Interviewer: The target is a PqqD family protein from the bacterial division WOR-3, and the binder is a nanobody. Both are numbered sequentially along the chain.
Target sequence: MENPLPQILAKDPRYKSEAYVFVHDALGYTWQRLEQRRHVTGRELLEGIKDLALKRYGQMAHAVLRSWGVRTTDDFGNLVFNLVDAGLLSKTEEDRIEDFHAVYDFDDAFVGSYDIGDSSRTE
Starting nanobody: QVQLQESGGGLVQAGGSLKLSCTASGLTFYIILAGWFRQIARKKREFVASIDWSDGSTNYLDSVKGRFIISRDDAKNTLYLQMNSLKPEDTAVYYCAAIVSENPEVYRNPKQYWGQGTQVTVSS

Predicted complex (target, then binder):
Amino acid sequence: MENPLPQILAKDPRYKSEAYVFVHDALGYTWQRLEQRRHVTGRELLEGIKDLALKRYGQMAHAVLRSWGVRTTDDFGNLVFNLVDAGLLSKTEEDRIEDFHAVYDFDDAFVGSYDIGDSSRTE
Amino acid sequence: QVQLQESGGGLVQAGGSLKLSCTASGLTFYIILAGWFRQIARKKREFVASIDWSDGSTNYLDSVKGRFIISRDDAKNTLYLQMNSLKPEDTAVYYCAAIVSENPEVYRNPKQYWGQGTQVTVSS
């Protein structure tokens, strides 16, 4: 019927529309990977986000996310809850924005441990 | 396929400046986002700066903000990094990278490309 995304962007200008599309894609991606078709938790979504971002953007994922206004996993929490507030996603009472706080660092997640200097071996 | 080629690295004294260039070449492609990463010896590769090719908006690693300036020349498919007030801790291999589309209306399968890297050495 109506697309509330322009209203979300007007209310919270921190993030580009691409970030919301990506989170929506990542939710579907994560949902497909579950053993049983059920509600995706915030932790599961964050892991799916990491996997999908690496698949699509590789090591450039950090730069891509920053171009959308996303600098931390907390920002993914904000994106999810903006979608929930707009009626585009549902949450359970177990879903909390705090589940997204500081879960991983984007350079660690996307640039990878292989770029650590010669003092470290592949493990 | 798209190829990225960096140039402009070298040896410079602390407080000096360098300008890096990165030229993209290949058949029919559209740059979406381009940026610079660096690998300091014995450390992970880290994000330095990026520029959105369509609107020119930029992002910087906090420690280089105000000293480094990323820019682009759309006509030449060339990315630049002006590095001012260089410090010994800026010594690294600098890589350019780009997210590219072969079709400007399709964002689901963009491809990333990386240069081979150019050494920047800042002596004290």
């Amino acid at each position: 019927m109506e697309n509330p995304l322009p209203q979300i962007l007007a209310k919270d200008p921190r993030y580009k529309s691409e970030a919301y599309v990506f989170v929506h894609d990542a939710l579907g991606y994560t949902w497909q990977r579950l053993e049983q078709r059920r509600h995706v938790t915030g932790r599961e979504l964050l892991e799916g986000i990491k996997d999908l971002a690496l698949k699509r953007y590789g090591q450039m994922a950090h730069a891509v996310l920053r171009s959308w206004g996303v600098r931390t996993t907390d920002d993914f929490g904000n994106l999810v809850f903006n979608l929930v507030d707009a009626g585009l996603l549902s949450k359970t009472e177990e879903d909390r924005i705090e589940d997204f706080h500081a879960v991983y660092d984007f350079d660690d997640a996307f640039v990878g441990s292989y770029d650590i200097g010669d003092s470290s071996r592949t493990e | 396929q798209v190829q990225l080629q960096e140039s402009g690295g070298g040896l410079v004294q602390a407080g000096g400046s360098l300008k890096l260039s990165c030229t993209a070449s290949g058949l029919t492609f559209y740059i979406i986002l381009a940026g610079w990463f660096r690998q300091i010896a014995r450390k992970k590769r880290e994000f330095v700066a990026s520029i959105d090719w369509s609107d020119g908006s930029t992002n910087y690693l906090d420690s280089v903000k105000g000293r480094f300036i990323i820019s682009r020349d759309d006509a030449k498919n060339t990315l630049y990094l002006q590095m001012n007030s260089l410090k010994p801790e800026d010594t690294a291999v600098y890589y350019c990278a780009a997210i590219v589309s072969e079709n400007p209306e399709v964002y689901r399968n963009p491809k990333q490309y990386w240069g081979q890297g150019t050494q920047v050495t800042v002596s004290s």
Every structure and binding effect discussed here is computed from models, not measured, so please treat each as a prediction. Should tyrosine in place of Gln112 go into the affinity-maturation round?

Designer: No; it is predicted to weaken binding, so the starting design remains the best design so far. Gln112, in CDR3, touches the target's Gly58 and Met60, and its side chain hydrogen-bonds to the backbone of Tyr57 and Met60. Tyr112 still lies against Tyr57, Gly58 and Met60, but without those hydrogen bonds. Three neighbors, Leu33, Ile99 and Trp114, each lose a target contact as well. Perhaps the bulkier ring crowds this spot.

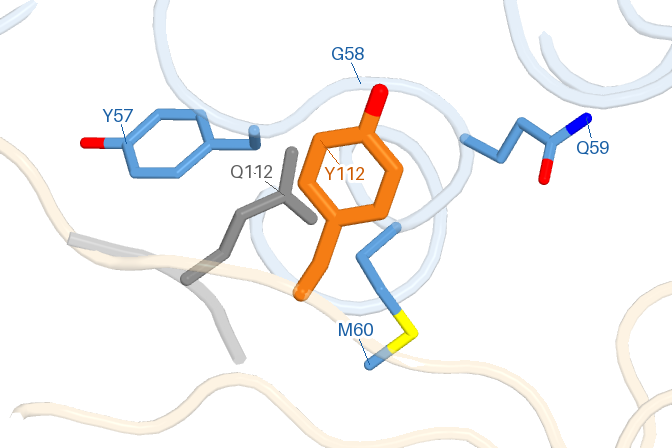
Tyrosine in place of Gln112, with the old side chain in gray, the new one in orange and the target's Tyr57, Gly58, Gln59 and Met60 in blue. In every panel, a dashed line is a polar contact in that particular model; some don't hold up in repeat predictions, and the text doesn't count them.

Interviewer: A colleague thinks the variant with tryptophan in place of Ala97 binds more poorly than the best design so far. Is that true?

Designer: Your colleague is right, according to the prediction. Ala97 is a small CDR3 residue against the target's Met60. Trp97 reaches both Met60 and Ala63, yet the whole binder shifts, and Leu33 and Phe37 lose contacts with those same two residues. The likely problem is size: the large ring seems to take space its neighbors were using. The best design so far is unchanged.

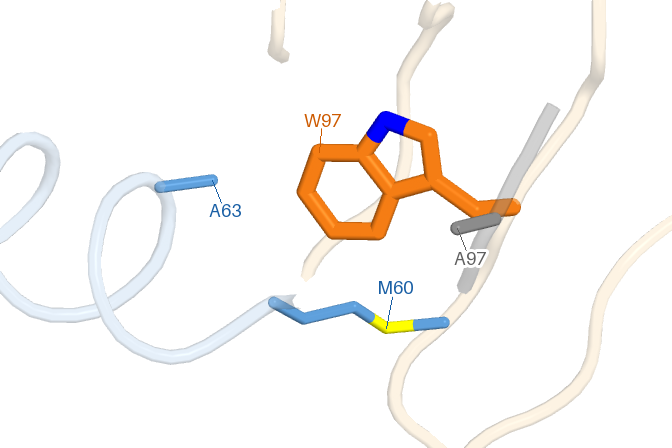
Tryptophan in place of Ala97, shown with the target's Met60 and Ala63.

Interviewer: Choose one label for a double replacement, asparagine in place of Ser50 and lysine in place of Arg108: beneficial, detrimental or neutral.

Designer: Detrimental, and by a large predicted margin, so it is not kept. Ser50, in CDR2, only grazes the target's Ala63. Arg108, in CDR3, forms a salt bridge with Asp25 while sitting near the like-charged Arg56. The model finds no reliable placement for the variant, so there are no new contacts to read. Lysine keeps the positive charge, so charge alone doesn't explain the drop, and the pair can't be separated.

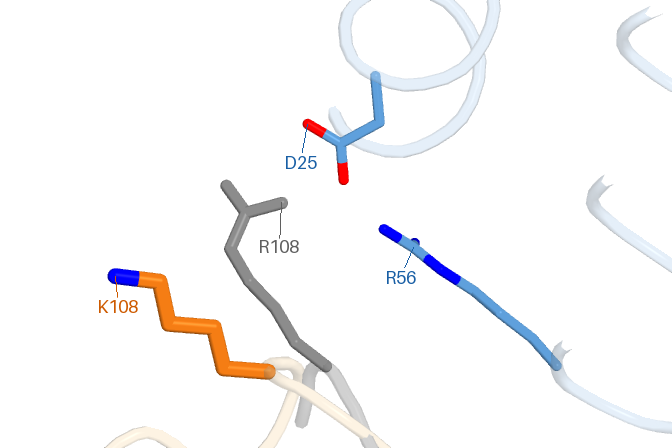
Lysine in place of Arg108, one of the two replacements, shown with the target's Asp25 and Arg56.

Interviewer: Gain, loss or no change from glycine in place of Leu33?

Designer: A large predicted loss, so the best design so far stays. Leu33, in CDR1, lies against the target's Met60, Ala63, Val64 and Ser67, a mostly nonpolar patch. Glycine has no side chain to cover it, which probably explains why the model no longer places the binder dependably.

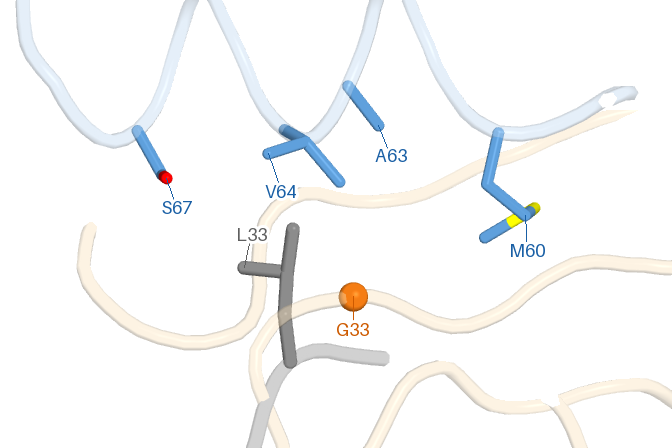
Glycine in place of Leu33, shown with the target's Met60, Ala63, Val64 and Ser67.

Interviewer: Is binding impaired by lysine in place of Ser57?

Designer: No, predicted binding is about the same, and the variant isn't carried forward. Ser57, in CDR2, has only a marginal contact with the target's Lys16. Lys57 finds no lasting partner, plausibly because it brings a positive charge toward another one. The binder also shifts, and its Arg108 loses the salt bridge with Asp25, apparently at little cost.

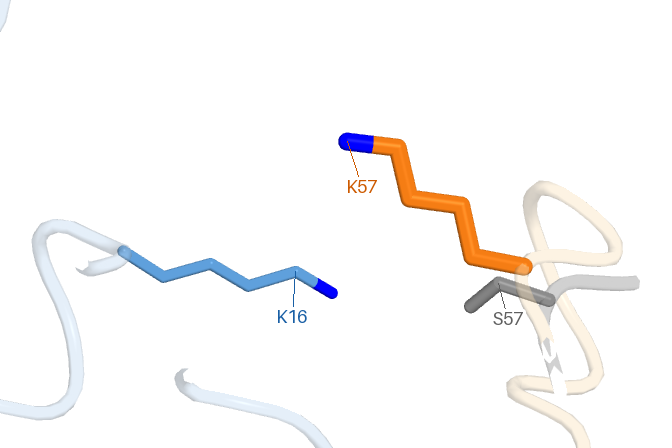
Lysine in place of Ser57, shown with the target's Lys16.

Interviewer: Does a paired replacement, tryptophan in place of Tyr107 and alanine in place of Arg108, leave binding intact?

Designer: Yes, and it is predicted to improve it, so this becomes the best design so far. Tyr107, in CDR3, had no lasting target contact; Trp107 lies against Tyr57 and Val64. Ala108 touches nothing, giving up the salt bridge with Asp25 but also the nearness to Arg56. Elsewhere, Asp55 loses its salt bridge with Lys16 and Ile99 its contact with Tyr57. The new aromatic contact may well help, but the two replacements came together, so neither can claim the gain.

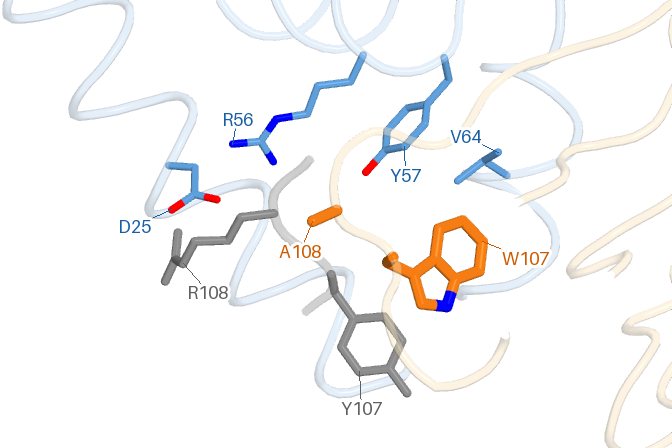
Tryptophan in place of Tyr107 and alanine in place of Arg108, shown with the target's Asp25, Arg56, Tyr57 and Val64.

Interviewer: Should glycine in place of Asn59 go into the affinity-maturation round?

Designer: No; the prediction is weaker binding, and the best design so far stands. Asn59, in CDR2, touches the target's Arg66 and hydrogen-bonds to Arg71. Gly59 does neither, and losing that polar side chain is the probable cause. Asp55 regains its salt bridge with Lys16 here, but that evidently doesn't make up the difference.

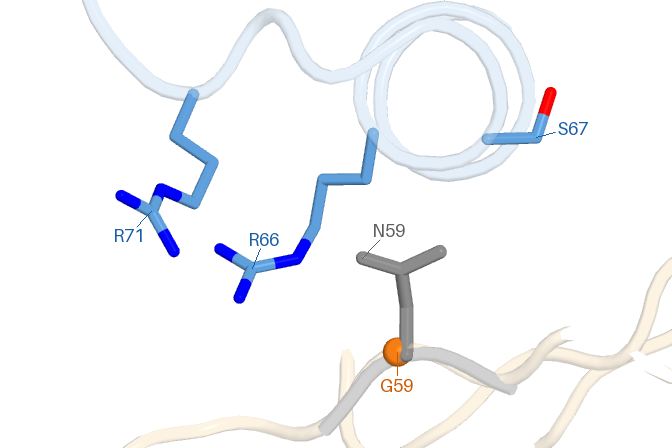
Glycine in place of Asn59, shown with the target's Arg66, Ser67 and Arg71.

Interviewer: My colleague expects the variant with isoleucine in place of Leu33 and arginine in place of Ser54 to bind more poorly than the best design so far. Do you agree?

Designer: No, binding is predicted to be comparable, and the variant isn't adopted. Ile33 keeps Leu33's contacts with Val64 and Ser67 but drops Ala63. Arg54, in CDR2, forms a salt bridge with the target's Glu18, where Ser54 had no lasting contact. One change may offset the other, but the pair can't tell us.

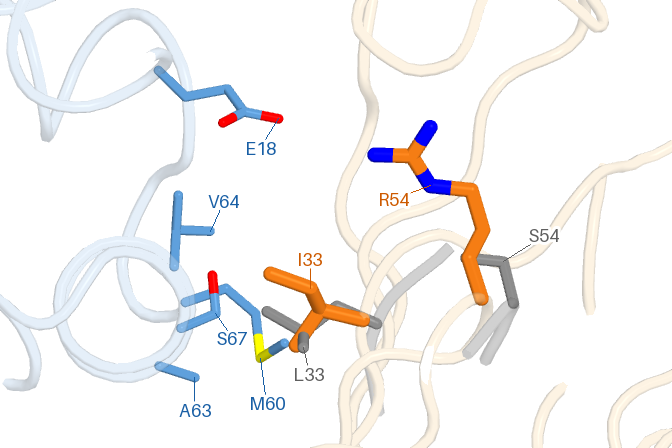
Isoleucine in place of Leu33 and arginine in place of Ser54, shown with the target's Glu18, Met60, Ala63, Val64 and Ser67.

Interviewer: Beneficial, detrimental or neutral: which label fits arginine in place of Gln112?

Designer: Detrimental, with a large predicted drop, so Gln112 stays. In the best design so far it touches Gly58 and Met60 and hydrogen-bonds to the backbone of Gln59 and Met60. With Arg112 the model offers no dependable arrangement. A longer, charged side chain probably suits this spot badly, with the target's Lys55 and Arg56 nearby.

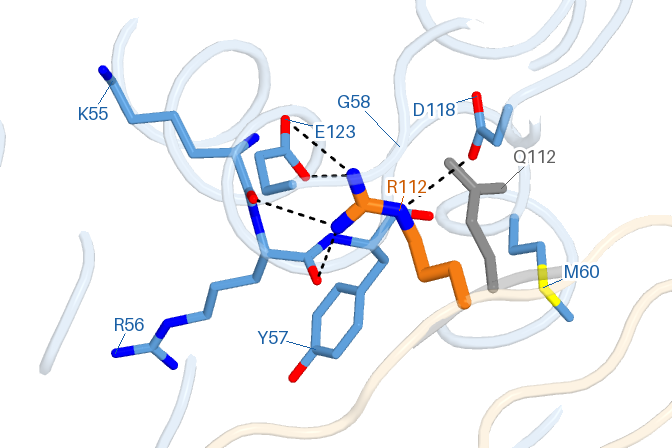
Arginine in place of Gln112, shown with the target's Lys55, Arg56, Tyr57, Gly58, Met60, Asp118 and Glu123.

Interviewer: And phenylalanine in place of Leu33: gain, loss or no change?

Designer: A predicted gain, making this the best design so far. Phe33 touches the same target residues as Leu33 did: Ala63, Val64 and Ser67. Its larger nonpolar ring may cover them better. The binder also shifts: Asp55 and Ser57 now engage Lys16, while Lys44 gives up its salt bridge with Asp108.

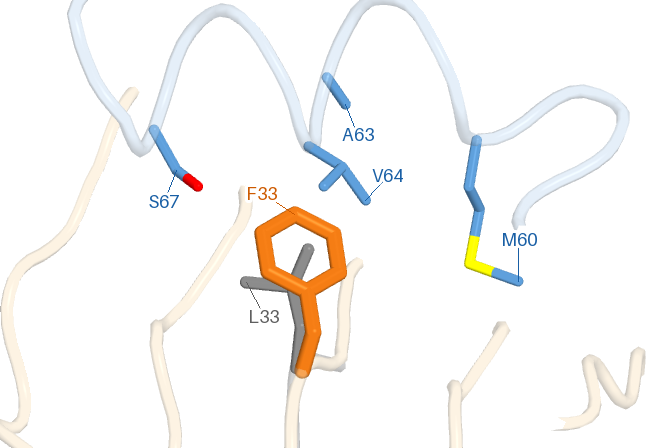
Phenylalanine in place of Leu33, with the old binder laid onto the new pose, shown with the target's Met60, Ala63, Val64 and Ser67.

Interviewer: Is binding impaired by isoleucine in place of Phe33?

Designer: Yes, severely, by prediction, and Phe33 is kept. Ile33 touches only Val64, losing Ala63 and Ser67, probably because it is smaller than the ring. The binder shifts too, and Ser57 loses its hydrogen bond to Lys16. New framework contacts with the target's Val111 don't appear to compensate.

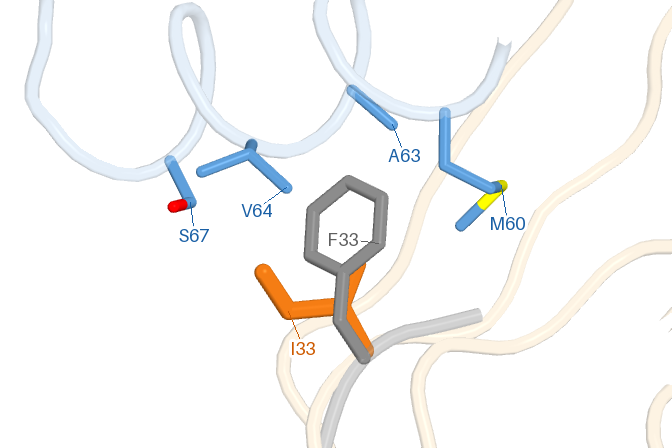
Isoleucine in place of Phe33, with the old binder laid onto the new pose, shown with the target's Met60, Ala63, Val64 and Ser67.

Interviewer: Does aspartate in place of Phe33, together with methionine in place of Ile99, leave binding intact?

Designer: No, the pair is predicted to impair it badly, so neither is kept. Phe33 covers Ala63, Val64 and Ser67; Ile99, in CDR3, touches Tyr57 and Met60. The variant gets no trustworthy pose. A charge at position 33 would suit that nonpolar patch poorly, but this pair alone doesn't show which replacement does the harm.

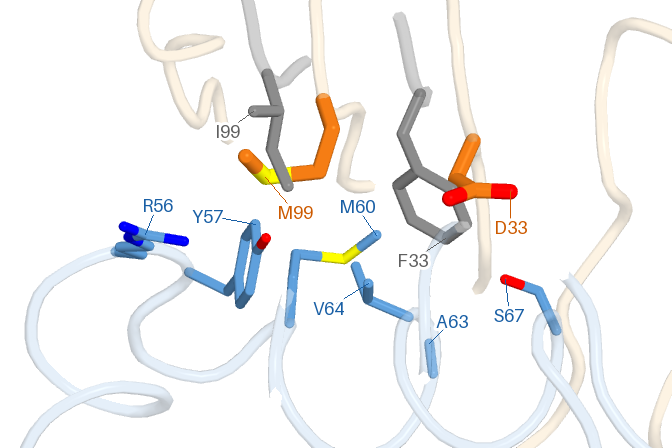
Aspartate in place of Phe33 and methionine in place of Ile99, shown with the target's Arg56, Tyr57, Met60, Ala63, Val64 and Ser67.

Interviewer: Should aspartate in place of Phe33, on its own, go into the affinity-maturation round?

Designer: No; it alone is predicted to cause a large loss, and the best design so far is unchanged. Again the model can't settle the binder on the target. So Asp33 is enough to do the damage, most likely by putting a charge against nonpolar Ala63 and Val64. Met99 remains unjudged.

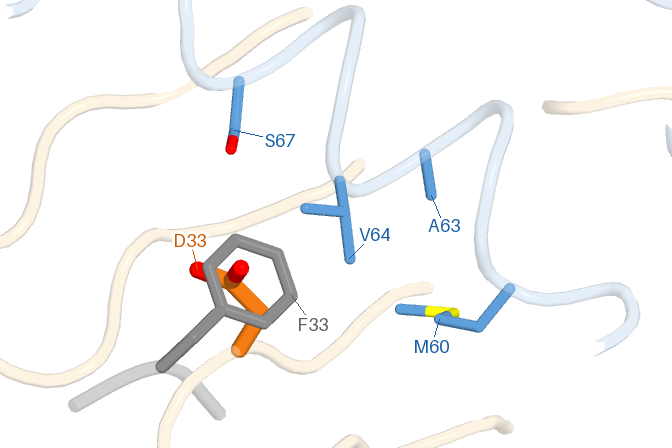
Aspartate in place of Phe33, shown with the target's Met60, Ala63, Val64 and Ser67.

Interviewer: My colleague believes asparagine in place of Phe33 also gives a poorer binder than the best design so far. Your opinion?

Designer: The prediction sides with your colleague, and the loss is large. Phe33 stays. Asparagine carries no charge, yet the placement is still unreliable, which suggests that polarity and lost nonpolar bulk are enough to spoil this position.

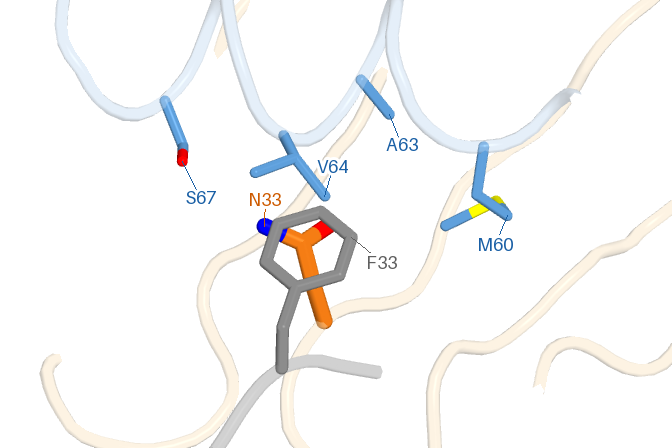
Asparagine in place of Phe33, shown with the target's Met60, Ala63, Val64 and Ser67.

Interviewer: One label for glutamate in place of Asp55, please: beneficial, detrimental or neutral?

Designer: Detrimental, by prediction, so Asp55 stays. Both residues, in CDR2, form a salt bridge with the target's Lys16. The longer Glu55 also comes near Glu18, and that repulsion may be the cost. Gln112 loses a hydrogen bond to the backbone of Lys55 too.

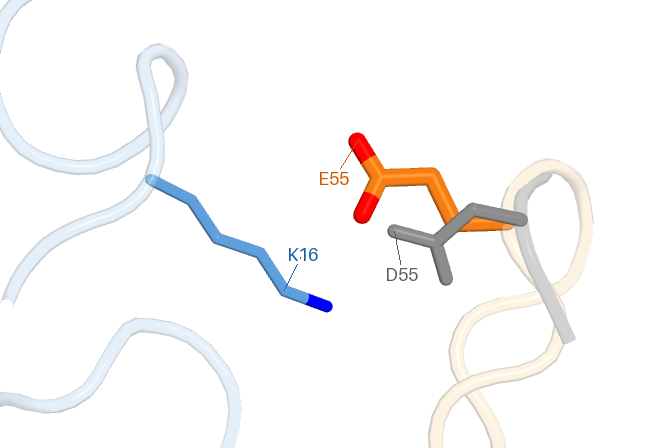
Glutamate in place of Asp55, shown with the target's Lys16.

Interviewer: Gain, loss or no change from valine in place of Pro110?

Designer: A predicted gain, and the variant becomes the best design so far. Pro110 and Val110, in CDR3, touch the same target residues, Arg56 and Tyr57. The visible difference is next door, where the backbone of Trp107 gains a hydrogen bond to Tyr57. That may contribute, though the contacts don't settle it.

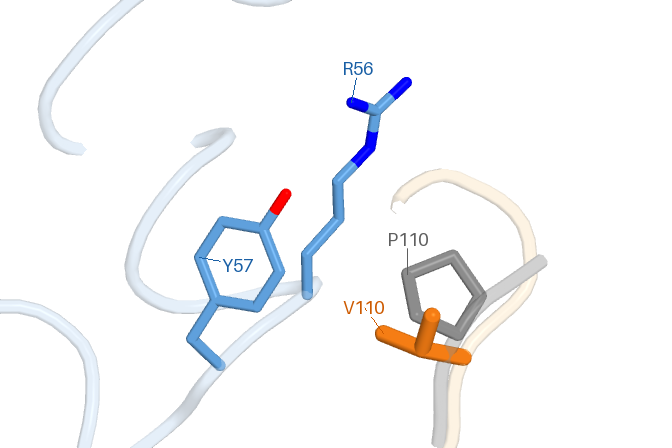
Valine in place of Pro110, shown with the target's Arg56 and Tyr57.

Interviewer: Is binding impaired by serine in place of Ile99?

Designer: Yes, with a large predicted loss, so Ile99 stays. It touches Tyr57 and Met60, and the model can't place the serine variant with any assurance. Serine is smaller and polar, so it probably can't replace that nonpolar contact.

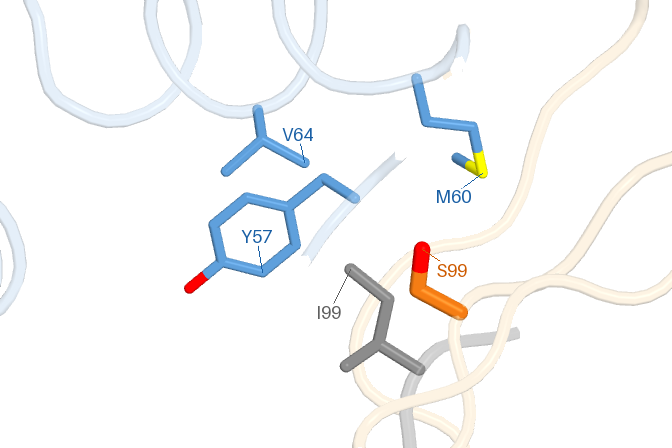
Serine in place of Ile99, shown with the target's Tyr57, Met60 and Val64.

Interviewer: Does leucine in place of Gln112 leave binding intact?

Designer: Yes, essentially untouched by prediction, though it isn't adopted. Gln112 hydrogen-bonds to the backbone of Lys55 and Arg56 and touches Arg56, Tyr57 and Met60. Leu112 loses those hydrogen bonds but lies against Gly58 and Met60, while Phe33 gains Met60. Nonpolar contact may be making up for the lost polar ones.

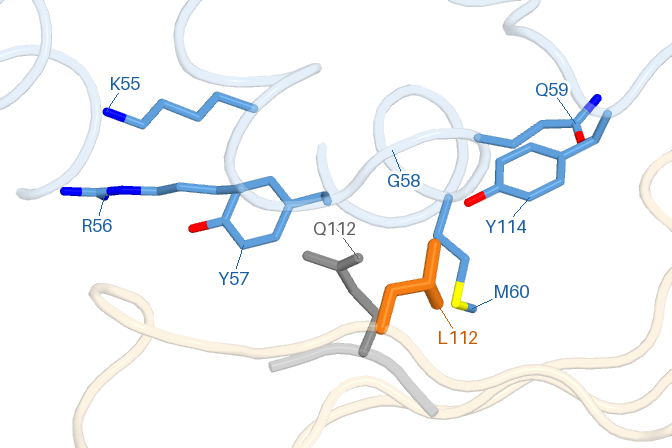
Leucine in place of Gln112, shown with the target's Lys55, Arg56, Tyr57, Gly58, Gln59, Met60 and Tyr114.

Interviewer: Which design stands at the end?

Designer: The one carrying Phe33, Trp107, Ala108 and Val110, predicted to bind far better than the start.
Final nanobody: QVQLQESGGGLVQAGGSLKLSCTASGLTFYIIFAGWFRQIARKKREFVASIDWSDGSTNYLDSVKGRFIISRDDAKNTLYLQMNSLKPEDTAVYYCAAIVSENPEVWANVKQYWGQGTQVTVSS

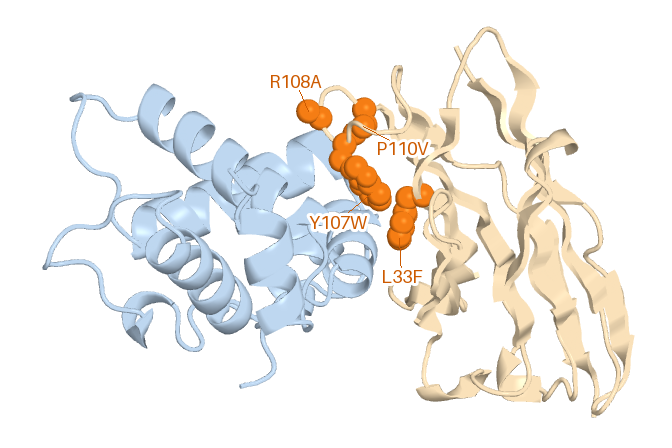
The whole final complex, with the target in pale blue, the nanobody in pale orange and the side chains that differ from the start as orange spheres.

Interviewer: So what does this target want from a binder?

Designer: The predictions favor a large nonpolar side chain at position 33, against the target's Ala63, Val64 and Ser67. Phenylalanine does best there; glycine, aspartate and asparagine all fail badly. Isoleucine is far worse than phenylalanine, though it held level with leucine when paired with Arg54. Position 99 wants a nonpolar residue such as isoleucine against Tyr57 and Met60, not serine.

Trp107 reaches Glu18, Tyr57, Val64 and Trp68 in the final model, and looks favorable, but it was only tried together with Ala108. That pair does show that the Arg108 salt bridge is dispensable in that setting. Val110 is favored over proline beside Arg56 and Tyr57.

Position 112 accepts glutamine or leucine; avoid tyrosine and, above all, arginine. Keep position 97 small, since tryptophan there displaces its neighbors. At the edge, keep Asn59 near Arg66, and keep Asp55 for Lys16, because the longer glutamate strays toward Glu18. Lysine at position 57 gains nothing. Broadly, the predictions favor filling the nonpolar patch first, then adding charges only where an opposite partner waits.